The target is a bacterial PIN domain-containing protein. Its site for this 81-residue minibinder is an exposed β-strand and the loops and helices around it.

Target sequence: MKFWDTSALAPLLWDEQDSTTRSKELNNDPILVVWWATAVEIESALFRRLAKGEIDELNESHARARLSALAQSWVEIQPTESVREMARRLIRVHGLRTADSFQLAAALVACGNRPKEQTFLSGDTLLKKAASKEGFSCR

Starting binder: DKLKKVLKFIKKMAKNFTDDVEYKEFEIRNTNIFVFLYSNSDGNYIIIIIIVKGGKIKASIYETNDKEEADRILKKVESLQ

This is the structural model for those sequences.
């Protein structure tokens, strides 16, 4: 199983340095496992990039269409009490930001809290370090 | 092909759960909905809702140790009928 943090998903939606690598990872394993709030995090990222002039409205429109297409066929971890309690533990243990704690919590739920030989995909170095300490293989 | 891969993933996620498996299938306006319930003696529940529409397969996964939360999720699915 490969869990996709928001920062690993974003290269599939707009051009980034690792877009080719992430597209290959999706082609090799088309099962996207994501957190329920990842679409909200993408919305926030699009807003910031548009406001800074890093993308235009056409780029935003294309990214939204790609996100919609991905969302129609992904595996989504839902917000339950178990995910919330796990996220609180991950903050206490690793000092993660709130959004990052939910991403890693969802990944742990998705693998039944058995991360050995399971993959956590992220472009965030600190989040990957926490995921590695929990037992994930990270890329 | 994608459905088979999703079912393999679900089977791995549920491998430590008992045979207390319930399965329900609904069709609503050309959309098929499959519901899987797994439970174990430790009071943990996995509920998997698979939506198949237009050749697309989306899965929603709930894991909880709260029986009331599990019951609410199942009741919402049943109310779609």
């Amino acid at each position: 199983m490969k869990f996709w943090d928001t920062s690993a998903l974003a290269p599939l939606l707009w051009d980034e340095q690792d877009s080719t690598t992430r597209s290959k990872e999706l082609n090799n394993d088309p099962i996207l496992v994501v957190w329920w709030a990842t679409a909200v995090e993408i919305e926030s990222a699009l807003f910031r990039r548009l406001a800074k002039g890093e993308i235009d409205e056409l780029n935003e429109s294309h990214a939204r269409a790609r996100l919609s297409a991905l969302a129609q066929s992904w595996v989504e971890i839902q917000p339950t009490e178990s995910v919330r309690e796990m996220a609180r533990r991950l903050i206490r243990v690793h000092g993660l930001r709130t959004a990052d704690s939910f991403q890693l919590a969802a990944a742990l739920v998705a693998c039944g809290n058995r991360p050995k030989e399971q993959t956590f995909l992220s472009g965030d170095t600190l989040l990957k370090k926490a995921a590695s300490k929990e037992g994930f293989s990270c890329r | 092909d994608k459905l088979k891969k999703v079912l393999k993933f679900i089977k791995k996620m549920a491998k430590n759960f008992t045979d207390d498996v319930e399965y329900k299938e609904f069709e609503i306006r050309n959309t098929n909905i499959f519901v899987f319930l797994y439970s174990n003696s430790d009071g943990n529940y996995i509920i998997i809702i698979i939506i198949v529409k237009g050749g697309k397969i989306k899965a929603s996964i709930y894991e909880t140790n709260d029986k009331e939360e599990a019951d609410r999720i199942l009741k919402k699915v049943e109310s779609l009928q």

Every structure and every statement about binding here comes from computation, with no experimental measurement behind it.

At the start, the binder's fourth strand pairs with the target's strand: binder A59 and I61 make backbone hydrogen bonds along target W74 to Q78. Alongside, the binder's first helix rests on target M1, I31 and V33. Each step mutates the current lead, the best binder so far.

Step 1 makes S60A in the fourth strand, where the serine lies against target Q78. The variant ranks far lower and is dropped. Alanine still touches Q78, but binder K2 loses its contacts with target I31 and S73, and binder E69 its hydrogen bond to target E81. The hydroxyl may help seat the strand beside the polar glutamine, though the distant losses have no clear explanation.

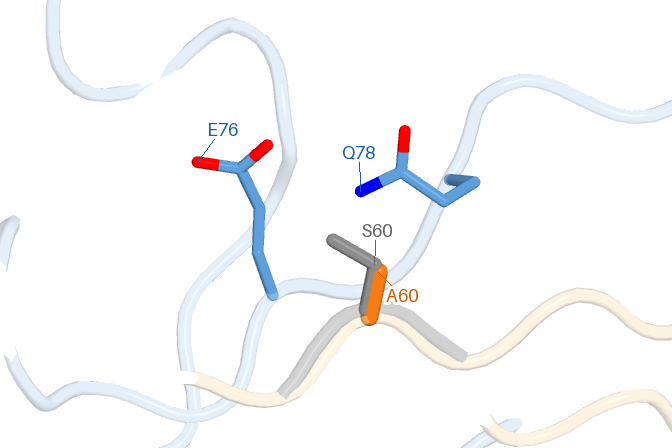
S60A beside target E76 and Q78, with the old side chain gray, the new one orange and target residues blue. Here and below, any dashes link polar atoms that lie close in one sampled model; a bond that most other predictions lack is treated as absent in the text.

Step 2 tries A59W. The alanine touches target V75 and pairs with the backbone of W74 and E76. The modelled interaction gets much weaker, so alanine stays. Tryptophan reaches target V75 and I77, and its backbone bonds move to E76 and Q78 as the pose shifts. The bulky ring probably pushes the strand out of its original alignment.

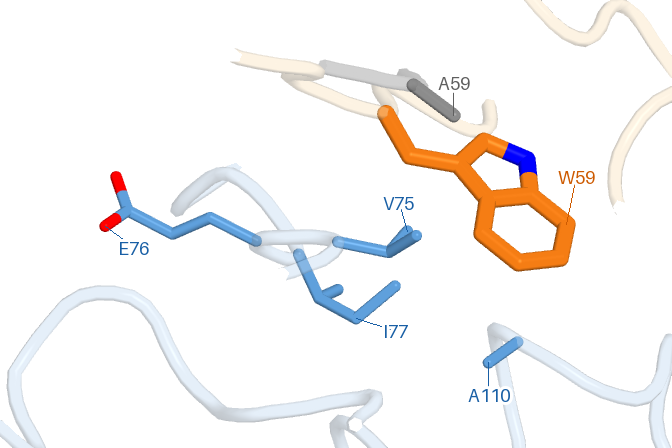
A59W near target V75, E76, I77 and A110, with the old binder laid onto the new pose.

Step 3 combines A59Y with I61S. Both original residues pair with the target strand and touch its V75, and the isoleucine also covers target I77. This variant scores far below the starting design and is discarded. No reliable pose emerges, so its contacts cannot be read. Crowding at 59 and lost hydrophobic surface at 61 are both plausible causes.

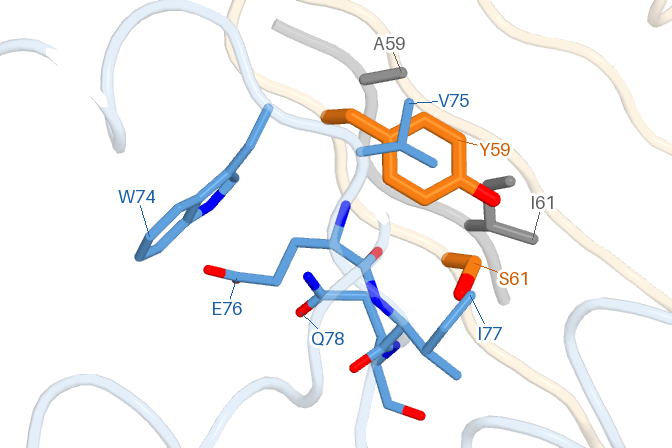
A59Y and I61S along target W74 to Q78, with the variant laid onto the earlier design's pose.

Step 4 introduces M13Q in the first helix, where methionine only grazes target V109 and A110. It ranks higher and becomes the current lead. Glutamine makes similarly faint contact, with target M1 and A110. Nearby contacts rearrange: binder F9 gains target I31 as K2 and K5 leave it, and binder F17 gains target G112. The benefit may come from how the helix settles, since the glutamine's own contacts explain little.

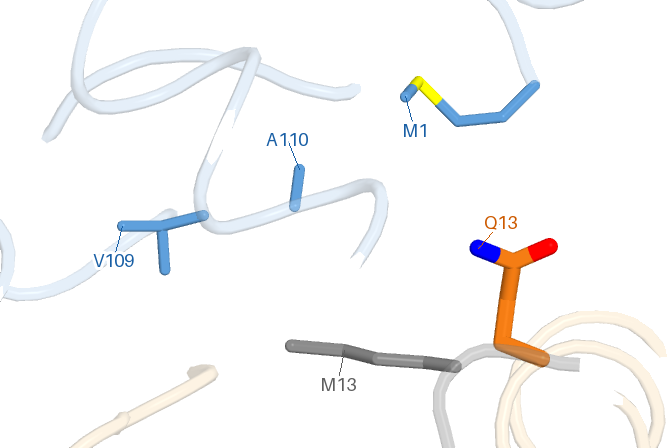
M13Q with target M1, V109 and A110.

Step 5 is N16R, further along that helix, where the asparagine's backbone hydrogen-bonds to target R114. The modelled interaction gets stronger, and the mutation is kept. Arginine retains that bond, adds side-chain hydrogen bonds to the backbone of target C111 and R114, and lies against Q118. Its length and hydrogen-bond donors likely suit the exposed carbonyls around this loop.

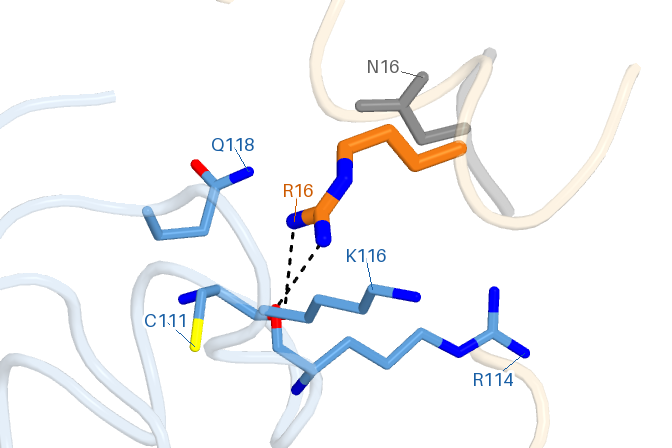
N16R among target C111, R114, K116 and Q118.

Step 6 tests N40V in the second strand, at a residue with no stable target contact. The ranking is essentially unchanged, and the current lead keeps asparagine. Valine touches target G112, while binder E63 loses its backbone bond to target T80. The two effects may cancel.

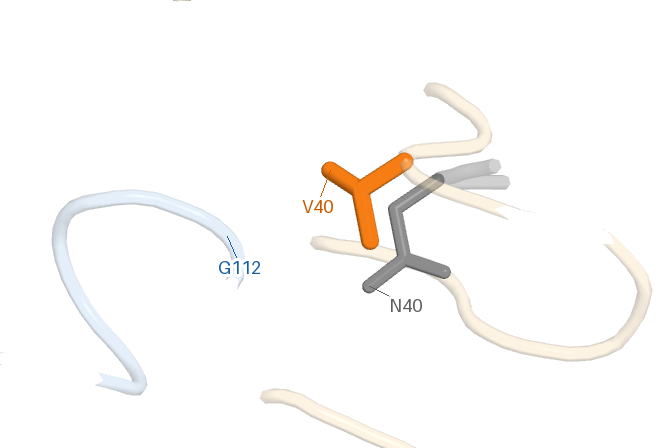
N40V next to target G112.

Step 7 makes F17I, replacing a first-helix ring that rests on target G112 and R114. The variant scores above the current lead and replaces it. Isoleucine touches the same residues, and binder Q13 now settles against target M1. A smaller hydrophobic side chain perhaps lets the helix sit closer.

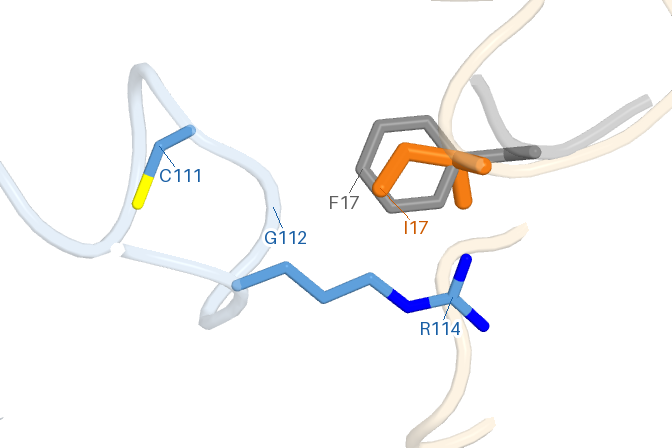
F17I by target C111, G112 and R114.

Step 8 pairs K2M in the first helix with S41D in a loop. The lysine only brushes target S73, and the serine is just within reach of target G112 and R114. Together they rank higher, and both carry forward. Methionine lies across target P30, I31 and S73, while aspartate forms a salt bridge with target R114. Nonpolar packing and charge pairing could each help, but their shares cannot be separated.

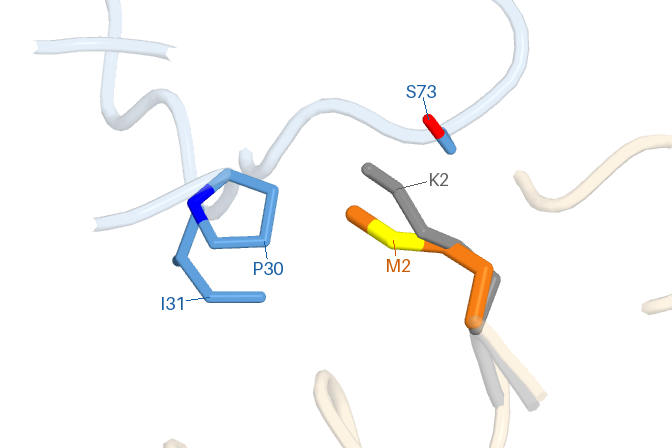
K2M against target P30, I31 and S73.

Step 9 tries V6I, at a first-helix valine in marginal contact with target I31, S73 and V75. It scores about level with the current lead and is not adopted. Isoleucine touches those residues just as lightly, and binder F9 loses target V75. The extra carbon apparently adds no useful packing.

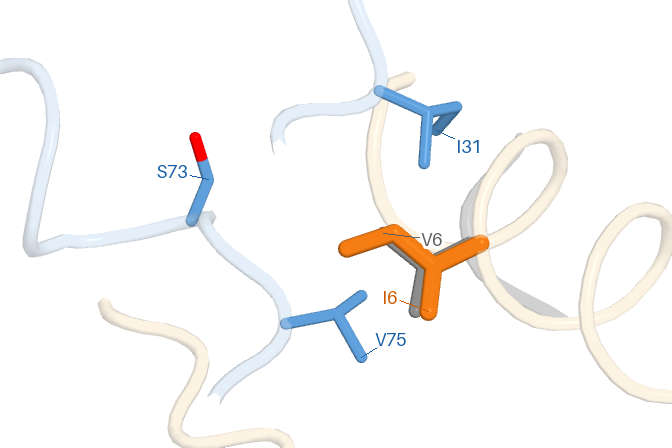
V6I facing target I31, S73 and V75.

Step 10 changes the fourth strand with S60T and E63Q. In the current lead, serine touches and hydrogen-bonds to target Q78. Glutamate bonds through its backbone to target T80 and S82 and lies against S82 and V109. The modelled interaction gets much weaker, and the pair is rejected. Threonine touches Q78 without the hydrogen bond, and glutamine keeps only the backbone bond to S82. The strand seems to loosen, though this step alone cannot assign the cause.

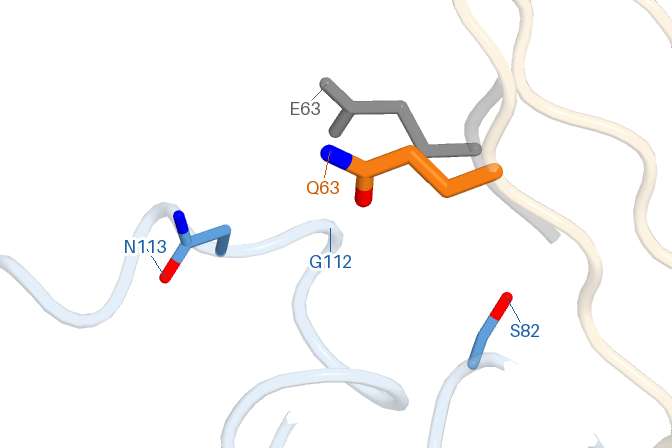
E63Q near target S82, G112 and N113, with the old binder laid onto the new pose.

Step 11 takes E63Q alone, at the same glutamate beside target T80, S82 and V109. The ranking hardly moves, so the current lead stands. Glutamine preserves both backbone bonds and the V109 contact, suggesting that the charge is dispensable. The loss in step 10 therefore points to S60T, alone or in combination. With S60A, this suggests that position 60 needs both serine's hydroxyl and its unbranched shape.

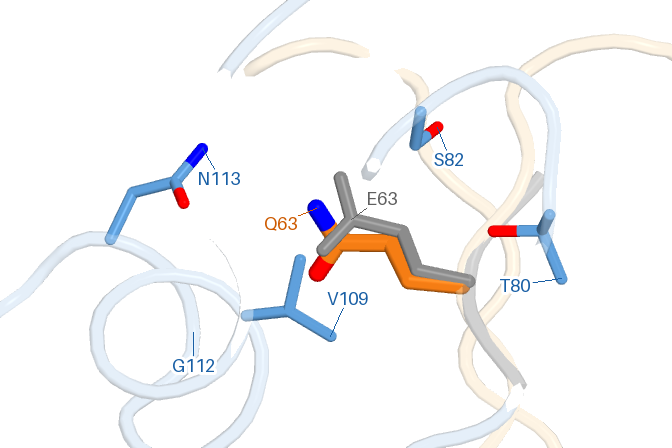
E63Q with target T80, S82, V109, G112 and N113.

Step 12 combines M2K with Y62A. Methionine covers target P30, I31 and S73, and the fourth-strand tyrosine lies over target Q78 and T80. The result ranks far lower and is set aside. Lysine hydrogen-bonds to target P30 and S73, but alanine merely skims target S82. The pose shifts, taking binder F9 off target V33 and V75, and binder Q13 off target M1. Losing the aromatic ring and losing methionine's packing may both contribute.

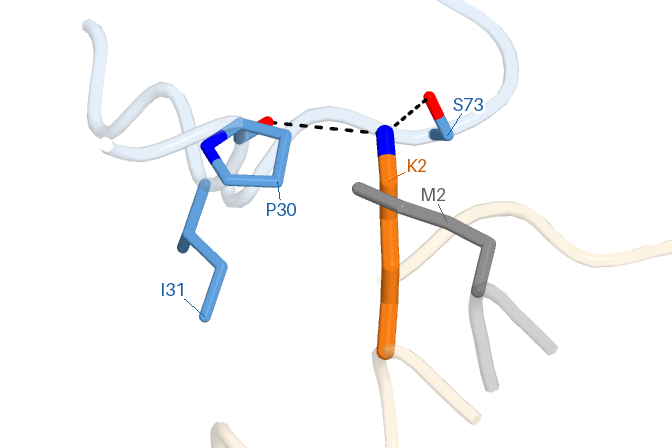
M2K beside target P30, I31 and S73.

Step 13 joins I10L to E63Q. The first-helix isoleucine scarcely reaches target V75, while glutamate contacts target T80, S82 and V109. The pair scores far below the current lead, and neither mutation is kept. Leucine now packs against V75, but glutamine loses S82, and binder I17 and D41 lose their contacts with target R114. New contacts with target A110 and T80 evidently do not compensate. Since E63Q alone is neutral, leucine or the combination probably disturbs how the helix sits.

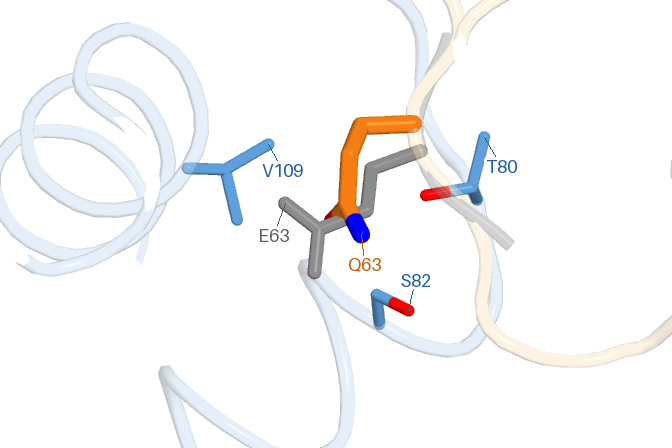
E63Q alongside target T80, S82 and V109.

Step 14 makes K58R, at a fourth-strand lysine with no persistent target contact in the current lead. The modelled interaction stays about as strong, and lysine remains. Arginine finds no lasting partner either, which likely explains the indifference.

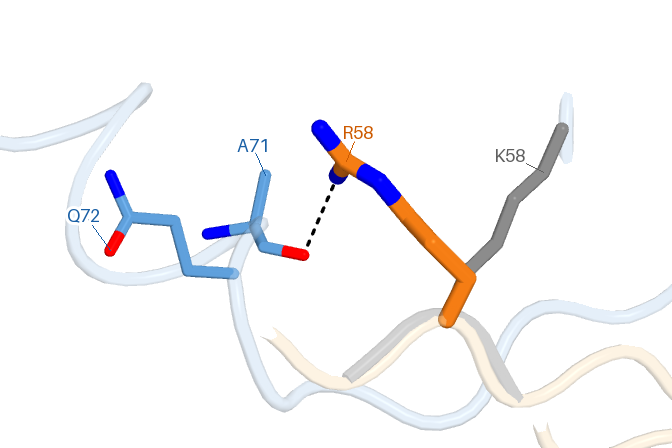
K58R near target A71 and Q72.

Step 15 reverses a loop charge with D42R, where aspartate lightly touches target N113. The variant ranks about the same and is not carried forward. Arginine rests against N113 but also approaches the positive target R89, so repulsion may offset the added contact.

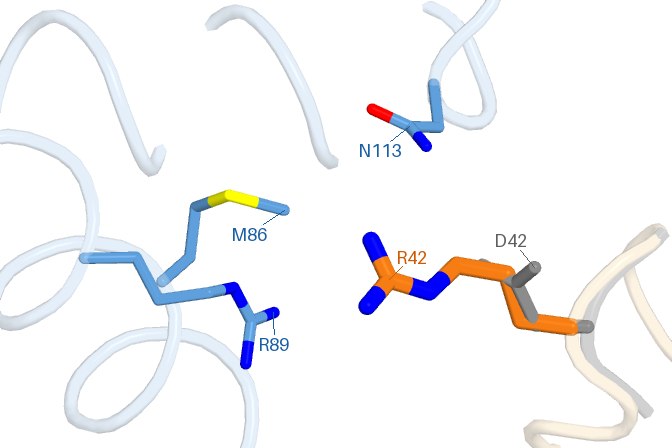
D42R with target M86, R89 and N113.

Step 16 tests I51V in the third strand, where isoleucine has no regular contact with the target. There is no appreciable change in rank, and the current lead is retained. Valine also stays off the interface, and the fold presumably tolerates the smaller side chain.

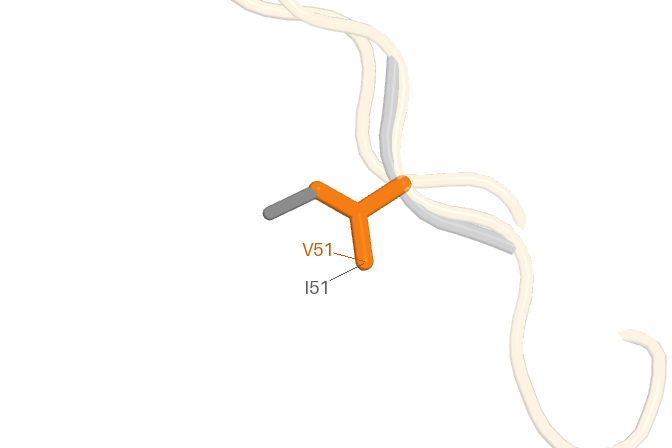
I51V, with no target residue close enough to be drawn.

Step 17 tries A59L. The alanine currently touches target V75 and pairs with the backbone of E76. The modelled interaction gets much weaker, and the mutation is dropped. Like tryptophan, leucine extends to target I77, adds a backbone bond to Q78 and shifts the pose. Despite some new contacts, binder M2 loses target S73, and binder F9 loses target I31 and V33. Even a medium-sized side chain seems too large for the original fit.

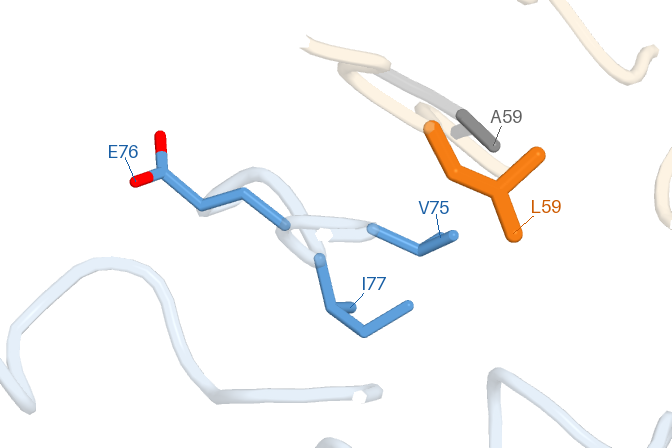
A59L by target V75, E76 and I77, with the old binder laid onto the new pose.

The best design overall is the lead from step 8, carrying K2M, M13Q, N16R, F17I and S41D. It ranks far higher than the start, and its interface is predicted with confidence.

Final binder: DMLKKVLKFIKKQAKRITDDVEYKEFEIRNTNIFVFLYSNDDGNYIIIIIIVKGGKIKASIYETNDKEEADRILKKVESLQ

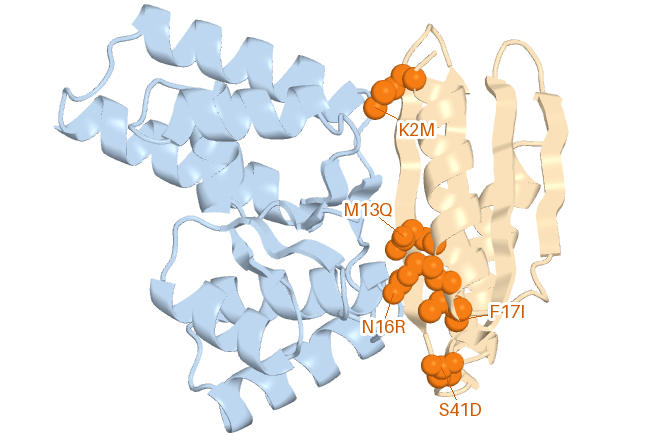
The final complex, with the target pale blue, the binder pale orange and side chains that differ from the start as orange spheres.

For this target, the predictions favor a binder strand that makes backbone hydrogen bonds from positions 57, 59, 61 and 63 to target Q72, E76, Q78, T80 and S82. Along it, they favor a small alanine at 59 and a serine at 60 that can bond to target Q78. Hydrophobic I61 covers target V75 and I77, and aromatic Y62 covers Q78 and T80. Both look worth keeping, although each is changed only alongside another mutation. At 63, the backbone bonds appear to matter more than the charge.

On the binder's first helix, the favored pattern is nonpolar M2 and F9 over the patch around target I31, with glutamine at 13. Near the target's R114 loop, it is a long hydrogen-bond donor at 16 and a compact hydrophobic residue at 17, with an acidic loop residue at 41, whose gain is seen only together with M2.

The predictions argue against bulk at 59, alanine or threonine at 60, and the tested pairs that shrink 61 or 62 or put leucine at 10. The mutations tried at 6, 40, 42, 51 and 58 bring no predicted gain. Added local contact is best avoided when it displaces the paired strand or the helix beside it.